Interviewer: The target is formate dehydrogenase subunit delta from Porticoccaceae: MSHDTDQLNHLIKMVNQIAANQPVELIGEEAAVNAVAGHIQKFWAPPMRERIGHYLAEGGEKLSLVAKKAVERI

The starting antibody Fv, with its heavy (H:) and light (L:) chains each numbered sequentially, is: VH: QVQLVQSGAEVKKPGASVKVSCKASGYTFTDHDMSWVRQAPGQGLEWMGVIFTDGSTMYAQKLQGRVTMTTDTSTSTAYMELRSLRSDDTAVYYCARVGKTGMDVWGQGTTVTVSS VL: DIQMTQSPSSLSASVGDRVTITCRASEDVYKGLSWYQQKPGKAPKLLIYAADNLQTGVPSRFSGSGSGTDFTLTISSLQPEDFATYYCQQNVHYITFGQGTKLEIK

The predicted pose of the binder on its target:
Amino acid sequence: MSHDTDQLNHLIKMVNQIAANQPVELIGEEAAVNAVAGHIQKFWAPPMRERIGHYLAEGGEKLSLVAKKAVERI
Amino acid sequence: QVQLVQSGAEVKKPGASVKVSCKASGYTFTDHDMSWVRQAPGQGLEWMGVIFTDGSTMYAQKLQGRVTMTTDTSTSTAYMELRSLRSDDTAVYYCARVGKTGMDVWGQGTTVTVSS
Amino acid sequence: DIQMTQSPSSLSASVGDRVTITCRASEDVYKGLSWYQQKPGKAPKLLIYAADNLQTGVPSRFSGSGSGTDFTLTISSLQPEDFATYYCQQNVHYITFGQGTKLEIK
Repeated sequence: MSHDTDQLNHLIKMVNQIAANQPVELIGEEAAVNAVAGHIQKFWAPPMRERIGHYLAEGGEKLSLVAKKAVERI
Repeated sequence: QVQLVQSGAEVKKPGASVKVSCKASGYTFTDHDMSWVRQAPGQGLEWMGVIFTDGSTMYAQKLQGRVTMTTDTSTSTAYMELRSLRSDDTAVYYCARVGKTGMDVWGQGTTVTVSS
Repeated sequence: DIQMTQSPSSLSASVGDRVTITCRASEDVYKGLSWYQQKPGKAPKLLIYAADNLQTGVPSRFSGSGSGTDFTLTISSLQPEDFATYYCQQNVHYITFGQGTKLEIK
């Protein structure tokens, strides 16, 4: 597996895990999306944000629904 | 003179709630998120969560369901409420401003003691 | 969760020594790692952000290096005011701190 592919897959895993951990049934989907977007926008370094954003522009097929919507907002 | 000033020490019984305030001055309050970090006696730092400038929050999974973070922009004050207190919630609670480089300004800390 | 493990847990050193402290992440955190200094009874102070960038006002004897899972904080010539506990912190998956490294005067 290439180093760049491994790094991207790990970013996808991370954002999907953060998204899956949001209590959508309690706070609603919009609040969950905002929380994930906030984390990425405010804590992730610019190269990480650019890489996951580029992946979404290519289709983002492995992103969960909440993760995809969150990345759309960064 | 960026400054965060926290409310005073609290002594609580198990099952109670505590609400710690953090008043900001010296910067535009709505430009920066606020994080909360606690430290049990003799222990390391534990991140509790963050409230973002748009009012959304993210909490540490361990505390999800027990913690609520809010702000009052009219008074430049952040709040952290922890419910259903247990003895292992005894700690110093810090607010910390999230700047471009990280948690760059910290409050003085609020000691919360939970005992019977 | 991403666990952050610091080594050593404590060390003794003399003024003027070169000191290194390491931090290992259980998963890749890229350069999303910061270092904090804390003195007894005080709030933590940000030293290093994004693995290797010196925070404004921090003396140049402090430096950080690493990316991925292995990171190092170096103090090139230890001063009396550097005796403290040091924490690493990742910000890729939530926020977690290492357990701390206590630096004591020998």

Designer: Every structure and effect I describe is computed, with nothing measured.

Interviewer: What is the expected effect of L:Tyr30Phe, L:Val92Ile and L:His93Leu on binding?

Designer: They are expected to diminish it. L:Phe30 still lies against the target's Gln7, His10, Leu11 and Met48, but has no hydroxyl to bond with the Gln7 backbone. L:Ile92 adds packing on Trp44 while losing a backbone hydrogen bond to His39, and L:Leu93 reaches Gln17. The extra packing may not repay the lost bonds. The starting antibody remains the working design.

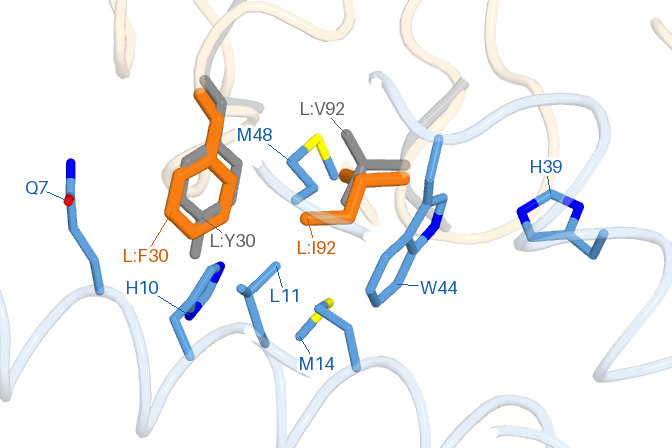
L:Val92Ile and L:Tyr30Phe near target His10, Met14, Trp44 and Met48, with old side chains gray, new ones orange and target residues blue. These views use one predicted model apiece and draw its polar contacts as dashes; the discussion ignores those that don't recur across predictions.

Interviewer: Could just L:Tyr30Phe and L:Val92Ile weaken the interaction?

Designer: Yes, the prediction is that they do. L:Ile92 keeps the valine's contacts, including those with Met14 and Met48. The visible loss is again the bond to Gln7, although this pair cannot show which edit is responsible.

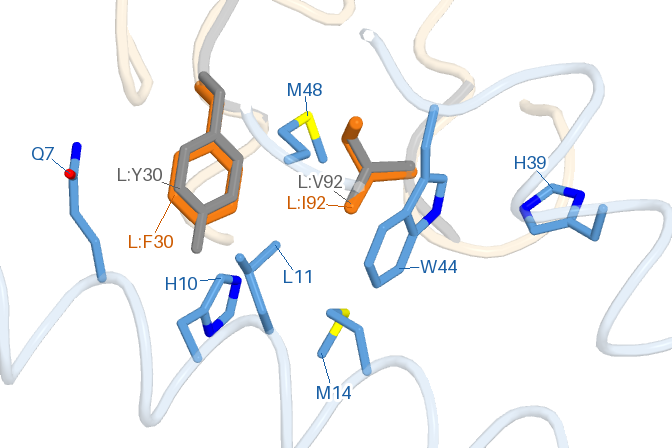
L:Val92Ile and L:Tyr30Phe with target Gln7, Met14, His39 and Met48.

Interviewer: Does the mutant with L:Tyr30Phe and L:Asn91Tyr enhance binding?

Designer: No, predicted binding falls. Besides the Gln7 bond, it gives up the hydrogen bonds L:Asn91 makes to His39 and the Phe43 backbone. The new tyrosine rests on Phe43, but H:Val50 and H:Phe52 lose touch with that ring, suggesting a shift in fit.

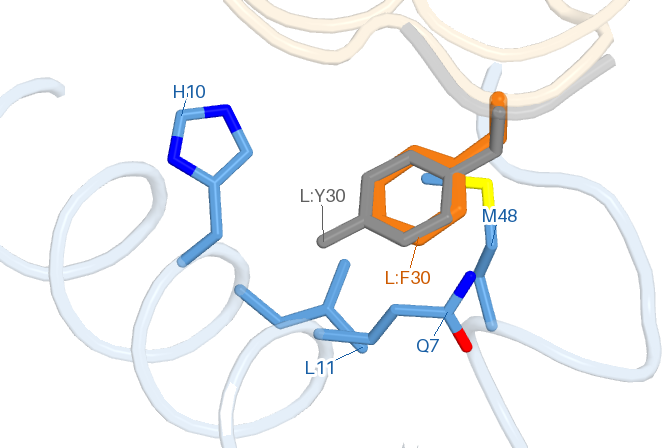
L:Tyr30Phe with target Gln7, His10, Leu11 and Met48.

Interviewer: Do H:His32Asp, L:Tyr30Phe and L:Val92Ile tend to improve or spoil binding?

Designer: They tend to spoil it in the model. H:Asp32 forms a salt bridge with Lys42, where the histidine has no steady contact. However, the light chain loses its bond to Gln7 and the one from L:92 to His39, so a well-matched charge apparently cannot rescue this combination.

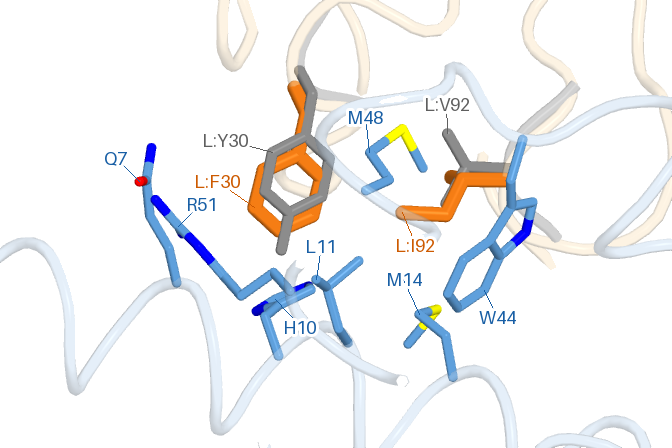
L:Val92Ile and L:Tyr30Phe with target Gln7, Met14, Trp44 and Met48.

Interviewer: Say we engineer in L:Tyr30Phe and L:Tyr94Leu. Gain, loss or no real change?

Designer: A large predicted loss. L:Tyr94, in CDR-L3, hydrogen-bonds to Asn21 and Gln22 in a target loop, whereas leucine only grazes His39. Removing both tyrosine hydroxyls probably costs polar anchors at separate sites, with little in return.

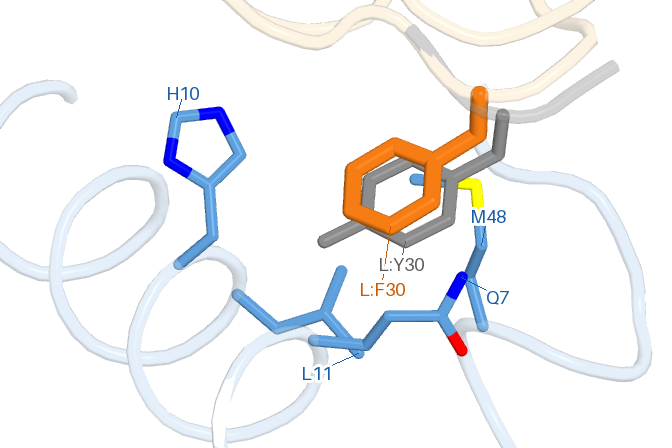
L:Tyr30Phe beside target Gln7, His10, Leu11 and Met48.

Interviewer: Are L:Tyr30Phe, L:Asn91Tyr and L:His93Leu likely to strengthen binding?

Designer: Yes, they are predicted to, and this becomes the working design. L:Leu93 lies along a target helix, touching Gln17 as well as the greasy Met14 and Ile18. L:Phe30 also reaches Met14, and L:Tyr91 retains the backbone bond to His39. In CDR-H3, the backbones of H:Gly99 and H:Lys100 now bond to Lys42, though H:Asp33 loses its salt bridge there.

Only L:His93Leu separates this from the third mutant, so leucine helps here. It does not suffice in the first mutant, so its benefit seems to depend on its neighbours.

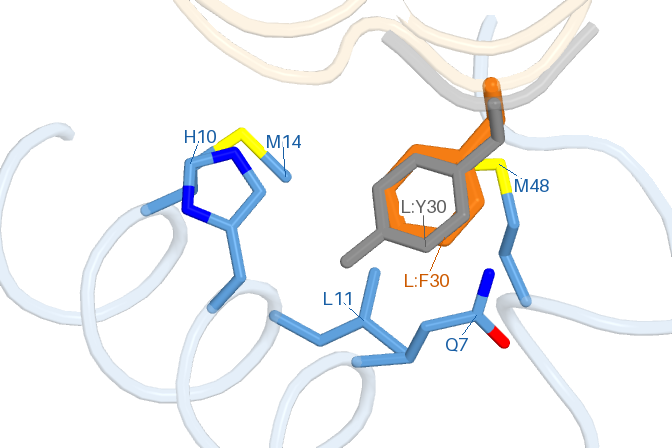
L:Tyr30Phe with target His10, Leu11, Met14 and Met48.

Interviewer: From that design, what should we expect of H:Phe52Leu, H:Thr57Val and L:Leu93Phe?

Designer: Binding is expected to diminish sharply. H:Phe52, in CDR-H2, spans Gly38, His39 and Phe43, but leucine reaches only Gly38. H:57 skims Ala35 either way, and L:Phe93 touches the same residues as the leucine. Losing the broad ring at H:52 is the likeliest cause, though it is not isolated.

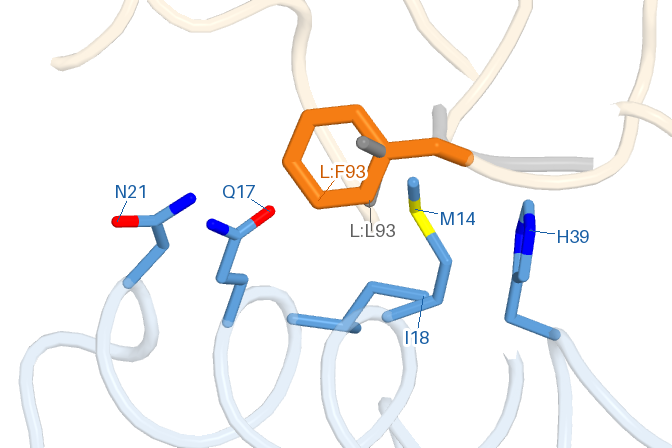
L:Leu93Phe with target Met14, Gln17 and Ile18.

Interviewer: Could H:Ser56Trp, H:Lys100Met and L:Asp28Val weaken the interaction?

Designer: Yes, the model suggests so. The tryptophan extends beyond Asn34 to Glu30 and Ala31, but the backbone bonds from H:99 and H:100 to Lys42 disappear, as does the one from L:28 to His10. More surface at the edge seems a poor exchange, even with the H:Asp33 salt bridge restored.

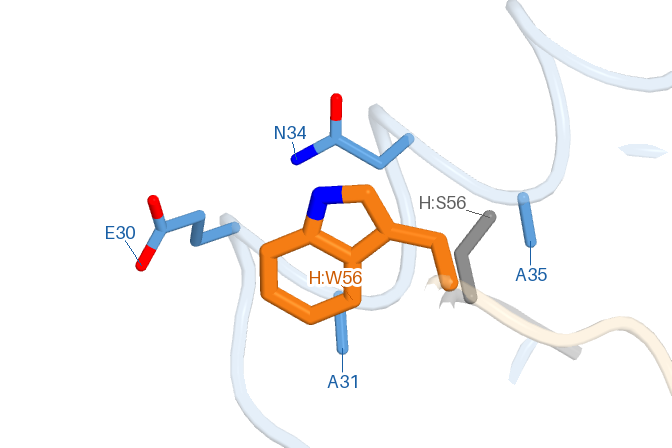
H:Ser56Trp with target Glu30, Ala31 and Asn34.

Interviewer: Does the mutant with H:Asp54Ser and L:Val92Ile enhance binding?

Designer: Yes, computed binding improves, and both edits join the working design. The contacts don't explain it: H:54 has no steady partner before or after, and L:92 keeps its packing on Met14, Trp44 and Met48 and its backbone bonds to His39 and Trp44. Isoleucine may fill that hydrophobic patch better, but it also appears in earlier mutants that fare worse.

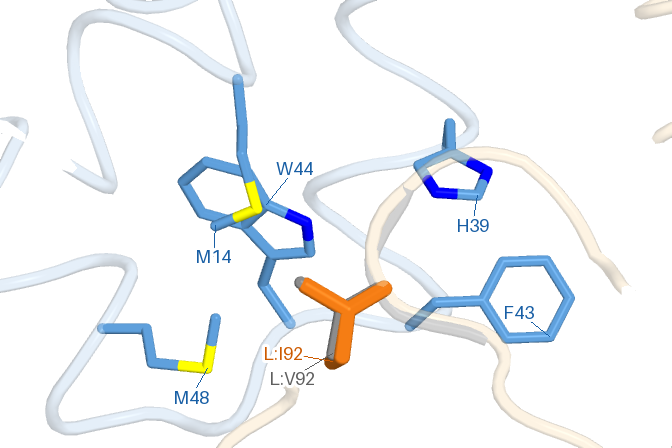
L:Val92Ile with target Met14, His39, Trp44 and Met48.

Interviewer: Do H:His32Asp, L:Asn53Thr and L:Tyr94Leu tend to improve or spoil binding?

Designer: They tend to improve predicted binding, so the working design takes all three. Neither H:32 nor L:53 holds a steady contact, before or after. By this stage L:Tyr94 only packs against Asn21, which leucine does too. That may be why an edit from the much weaker fifth mutant is now tolerated: it has no hydrogen bonds left to lose. Elsewhere, H:Asp33 and H:Phe52 gain packing on Lys42, and H:Gln64 bonds to the Asn21 backbone.

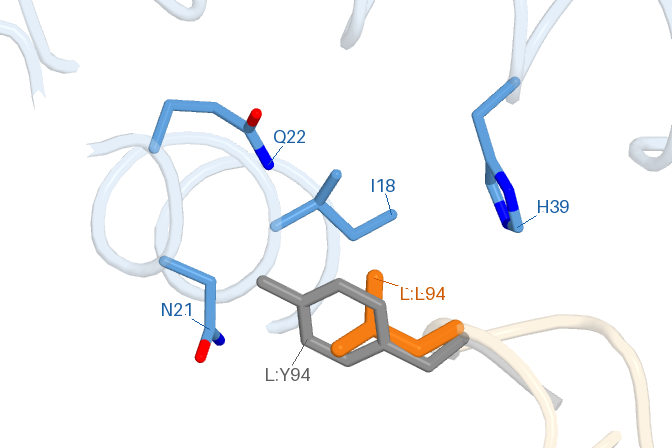
L:Tyr94Leu with target Ile18, Asn21, Gln22 and His39.

Interviewer: Say we add H:Phe52Gln, L:Asp28Gln and L:Leu94His. Gain, loss or no change?

Designer: A modelled loss. H:Gln52 finds a hydrogen bond to the Ala35 backbone but abandons His39, Lys42 and Phe43, and the H:Asp33 salt bridge gives way to one from H:Asp32. The light-chain positions keep their contacts. I infer that a flexible amide replaces the ring's broad face poorly.

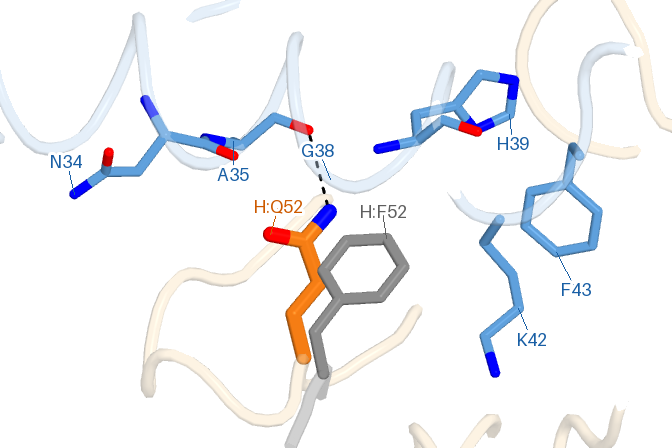
H:Phe52Gln with target Ala35, Gly38, His39, Lys42 and Phe43.

Interviewer: Are H:Val98Thr and L:Tyr91Asp likely to strengthen binding?

Designer: No, they are predicted to weaken it. Both positions still touch Phe43, but H:Thr98 stops packing on Lys42, and H:Gly99 loses its bond to that lysine. Placing a hydroxyl and a charge beside a nonpolar ring probably carries a cost in shedding water.

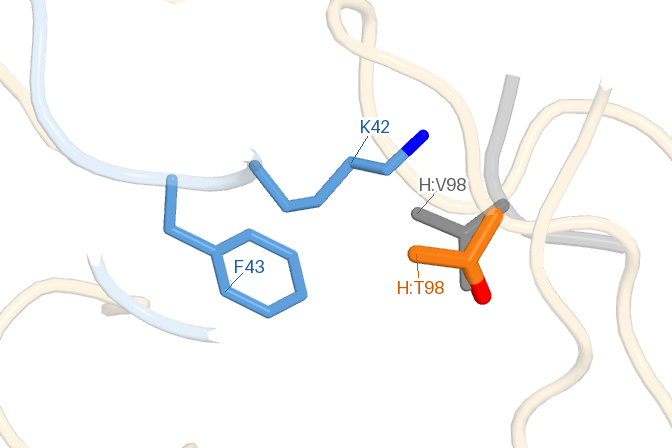
H:Val98Thr with target Lys42 and Phe43.

Interviewer: What is the expected effect of H:Phe52Trp, L:Tyr91Phe and L:Leu93Ser?

Designer: A steep drop in binding is expected. The larger H:Trp52 picks up Ala35 but leaves Lys42 and Phe43. L:Ser93 trades packing on Gln17 and Ile18 for a hydrogen bond to Gln17, while L:Phe91 keeps the tyrosine's contacts. CDR-H3 also loosens its hold on Lys42. Being aromatic may not be enough at H:52, though the serine could share the blame.

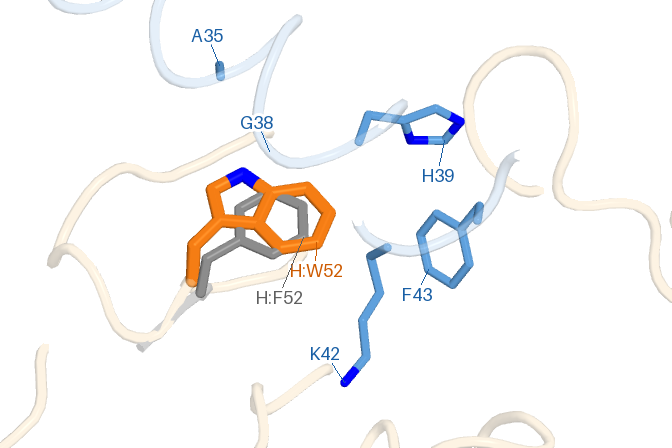
H:Phe52Trp with target Ala35, Gly38, His39, Lys42 and Phe43.

Interviewer: Could H:Thr101Gly and L:Ile95Phe weaken the interaction?

Designer: Yes, that is the prediction. Both original residues press on Phe43. Glycine, lacking a side chain, hardly reaches it, while L:Phe95 keeps that contact and adds His39. H:Met58 also slips off Ile18 and H:Lys100 loses its Lys42 bond, so moving bulk around Phe43 may unsettle the nearby fit.

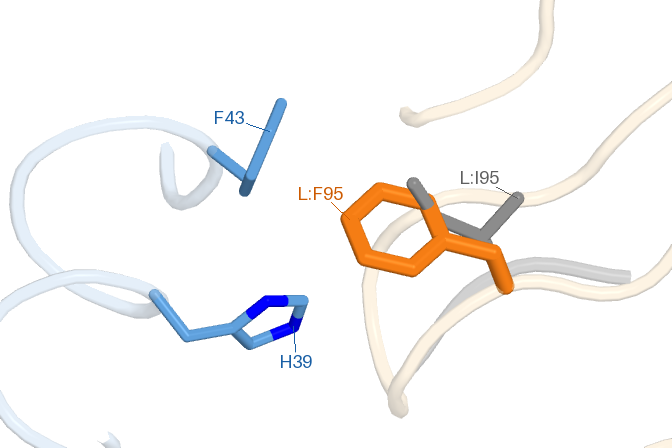
L:Ile95Phe with target His39 and Phe43.

Interviewer: Does the mutant with H:Val98Ala and H:Gly99Arg enhance binding?

Designer: No, modelled binding declines. Alanine keeps the backbone bond to Lys42 but is too short to pack on it or Phe43. H:Arg99 loses the glycine's bond to Lys42 and brings a positive charge near that lysine, which plausibly adds to the cost.

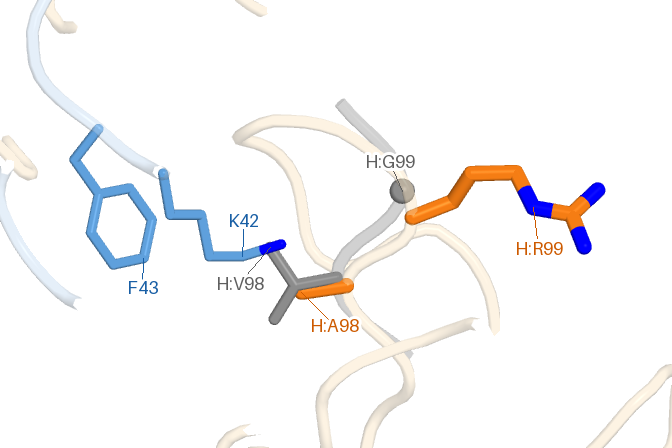
H:Val98Ala and H:Gly99Arg with target Lys42 and Phe43.

Interviewer: Do L:Phe30Pro and L:Leu93Arg tend to improve or spoil binding?

Designer: They are predicted to spoil it badly. L:Phe30, in CDR-L1, covers His10, Leu11, Met14 and Met48, whereas proline just brushes Met48. L:Arg93 keeps the leucine's contacts, adds Met14 and bonds to Gln17, but sets a charge beside nonpolar residues. The uncovered hydrophobic patch is the most evident loss.

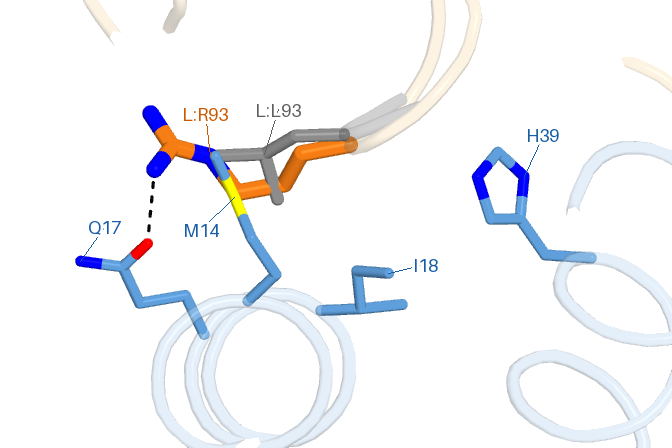
L:Leu93Arg with target Met14, Gln17 and Ile18.

Interviewer: Say we try L:Phe30Gln and L:Tyr91Val. Gain, loss or no change?

Designer: A large computed loss. L:Gln30 bonds to the Gln7 backbone, as the original tyrosine does, but packs only on Leu11. L:Val91 keeps its links to His39 and Phe43 with a smaller side chain. Together with the proline mutant, this suggests that the ring at L:30 matters more than the bond.

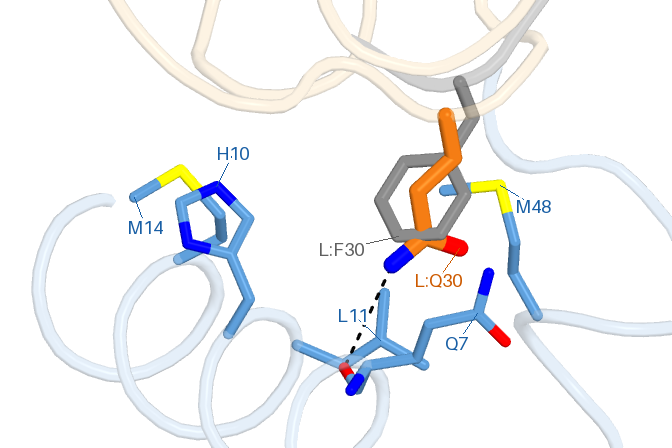
L:Phe30Gln with target Gln7, His10, Leu11, Met14 and Met48.

Interviewer: Are H:Asp33Met and H:Thr101Tyr likely to strengthen binding?

Designer: No, weaker binding is predicted. H:Met33 lies against Lys42 and Phe43 but cannot form the aspartate's salt bridge. H:Tyr101 loses the threonine's contact with Phe43, and H:Phe52 leaves both Lys42 and Phe43. This corner may lack room for larger side chains.

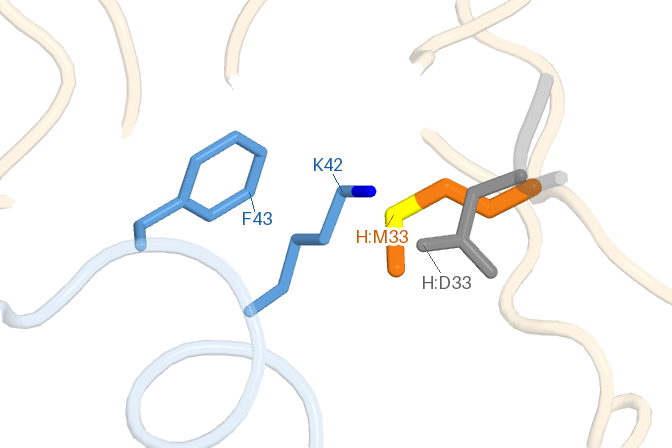
H:Asp33Met with target Lys42 and Phe43.

Interviewer: Which design is best overall?

Designer: The tenth mutant, which is predicted to bind far better than the start and has a confidently modelled interface. It carries H:His32Asp, H:Asp54Ser, L:Tyr30Phe, L:Asn53Thr, L:Asn91Tyr, L:Val92Ile, L:His93Leu and L:Tyr94Leu. Its sequence is: VH: QVQLVQSGAEVKKPGASVKVSCKASGYTFTDDDMSWVRQAPGQGLEWMGVIFTSGSTMYAQKLQGRVTMTTDTSTSTAYMELRSLRSDDTAVYYCARVGKTGMDVWGQGTTVTVSS VL: DIQMTQSPSSLSASVGDRVTITCRASEDVFKGLSWYQQKPGKAPKLLIYAADTLQTGVPSRFSGSGSGTDFTLTISSLQPEDFATYYCQQYILLITFGQGTKLEIK

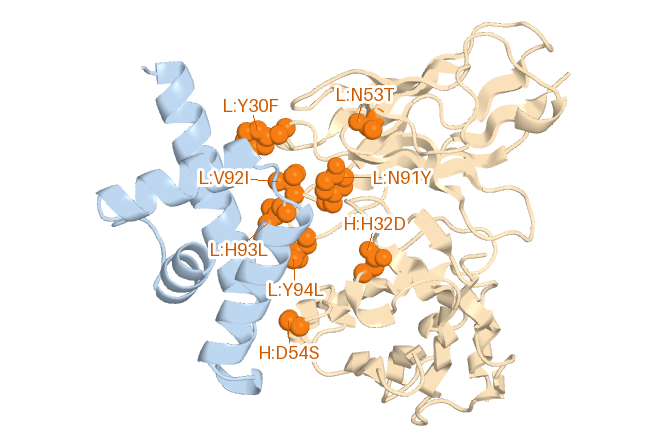
The final complex, with the target pale blue, the binder pale orange and the side chains that differ from the start as orange spheres.

Interviewer: What does this target want from a binder?

Designer: The predictions favor close nonpolar packing on two regions. For the one around Leu11, Met14, Ile18 and Met48, that means a ring at L:30 and branched hydrophobic side chains at L:92 and L:93. For His39, Lys42 and Phe43, it means phenylalanine at H:52, tyrosine at L:91, and compact branched residues at H:98, H:101 and L:95. They also favor aspartate at H:33 facing Lys42, and intact backbone bonds from CDR-H3 to Lys42, CDR-L3 to His39 and Trp44, and L:28 to His10.

They argue against trading broad packing for a lone hydrogen bond, putting charges against the nonpolar patches, or resizing the side chains around Phe43. Since every mutant combines edits, these preferences are inferences, and as L:93 and L:94 suggest, each is best judged alongside the residues around it.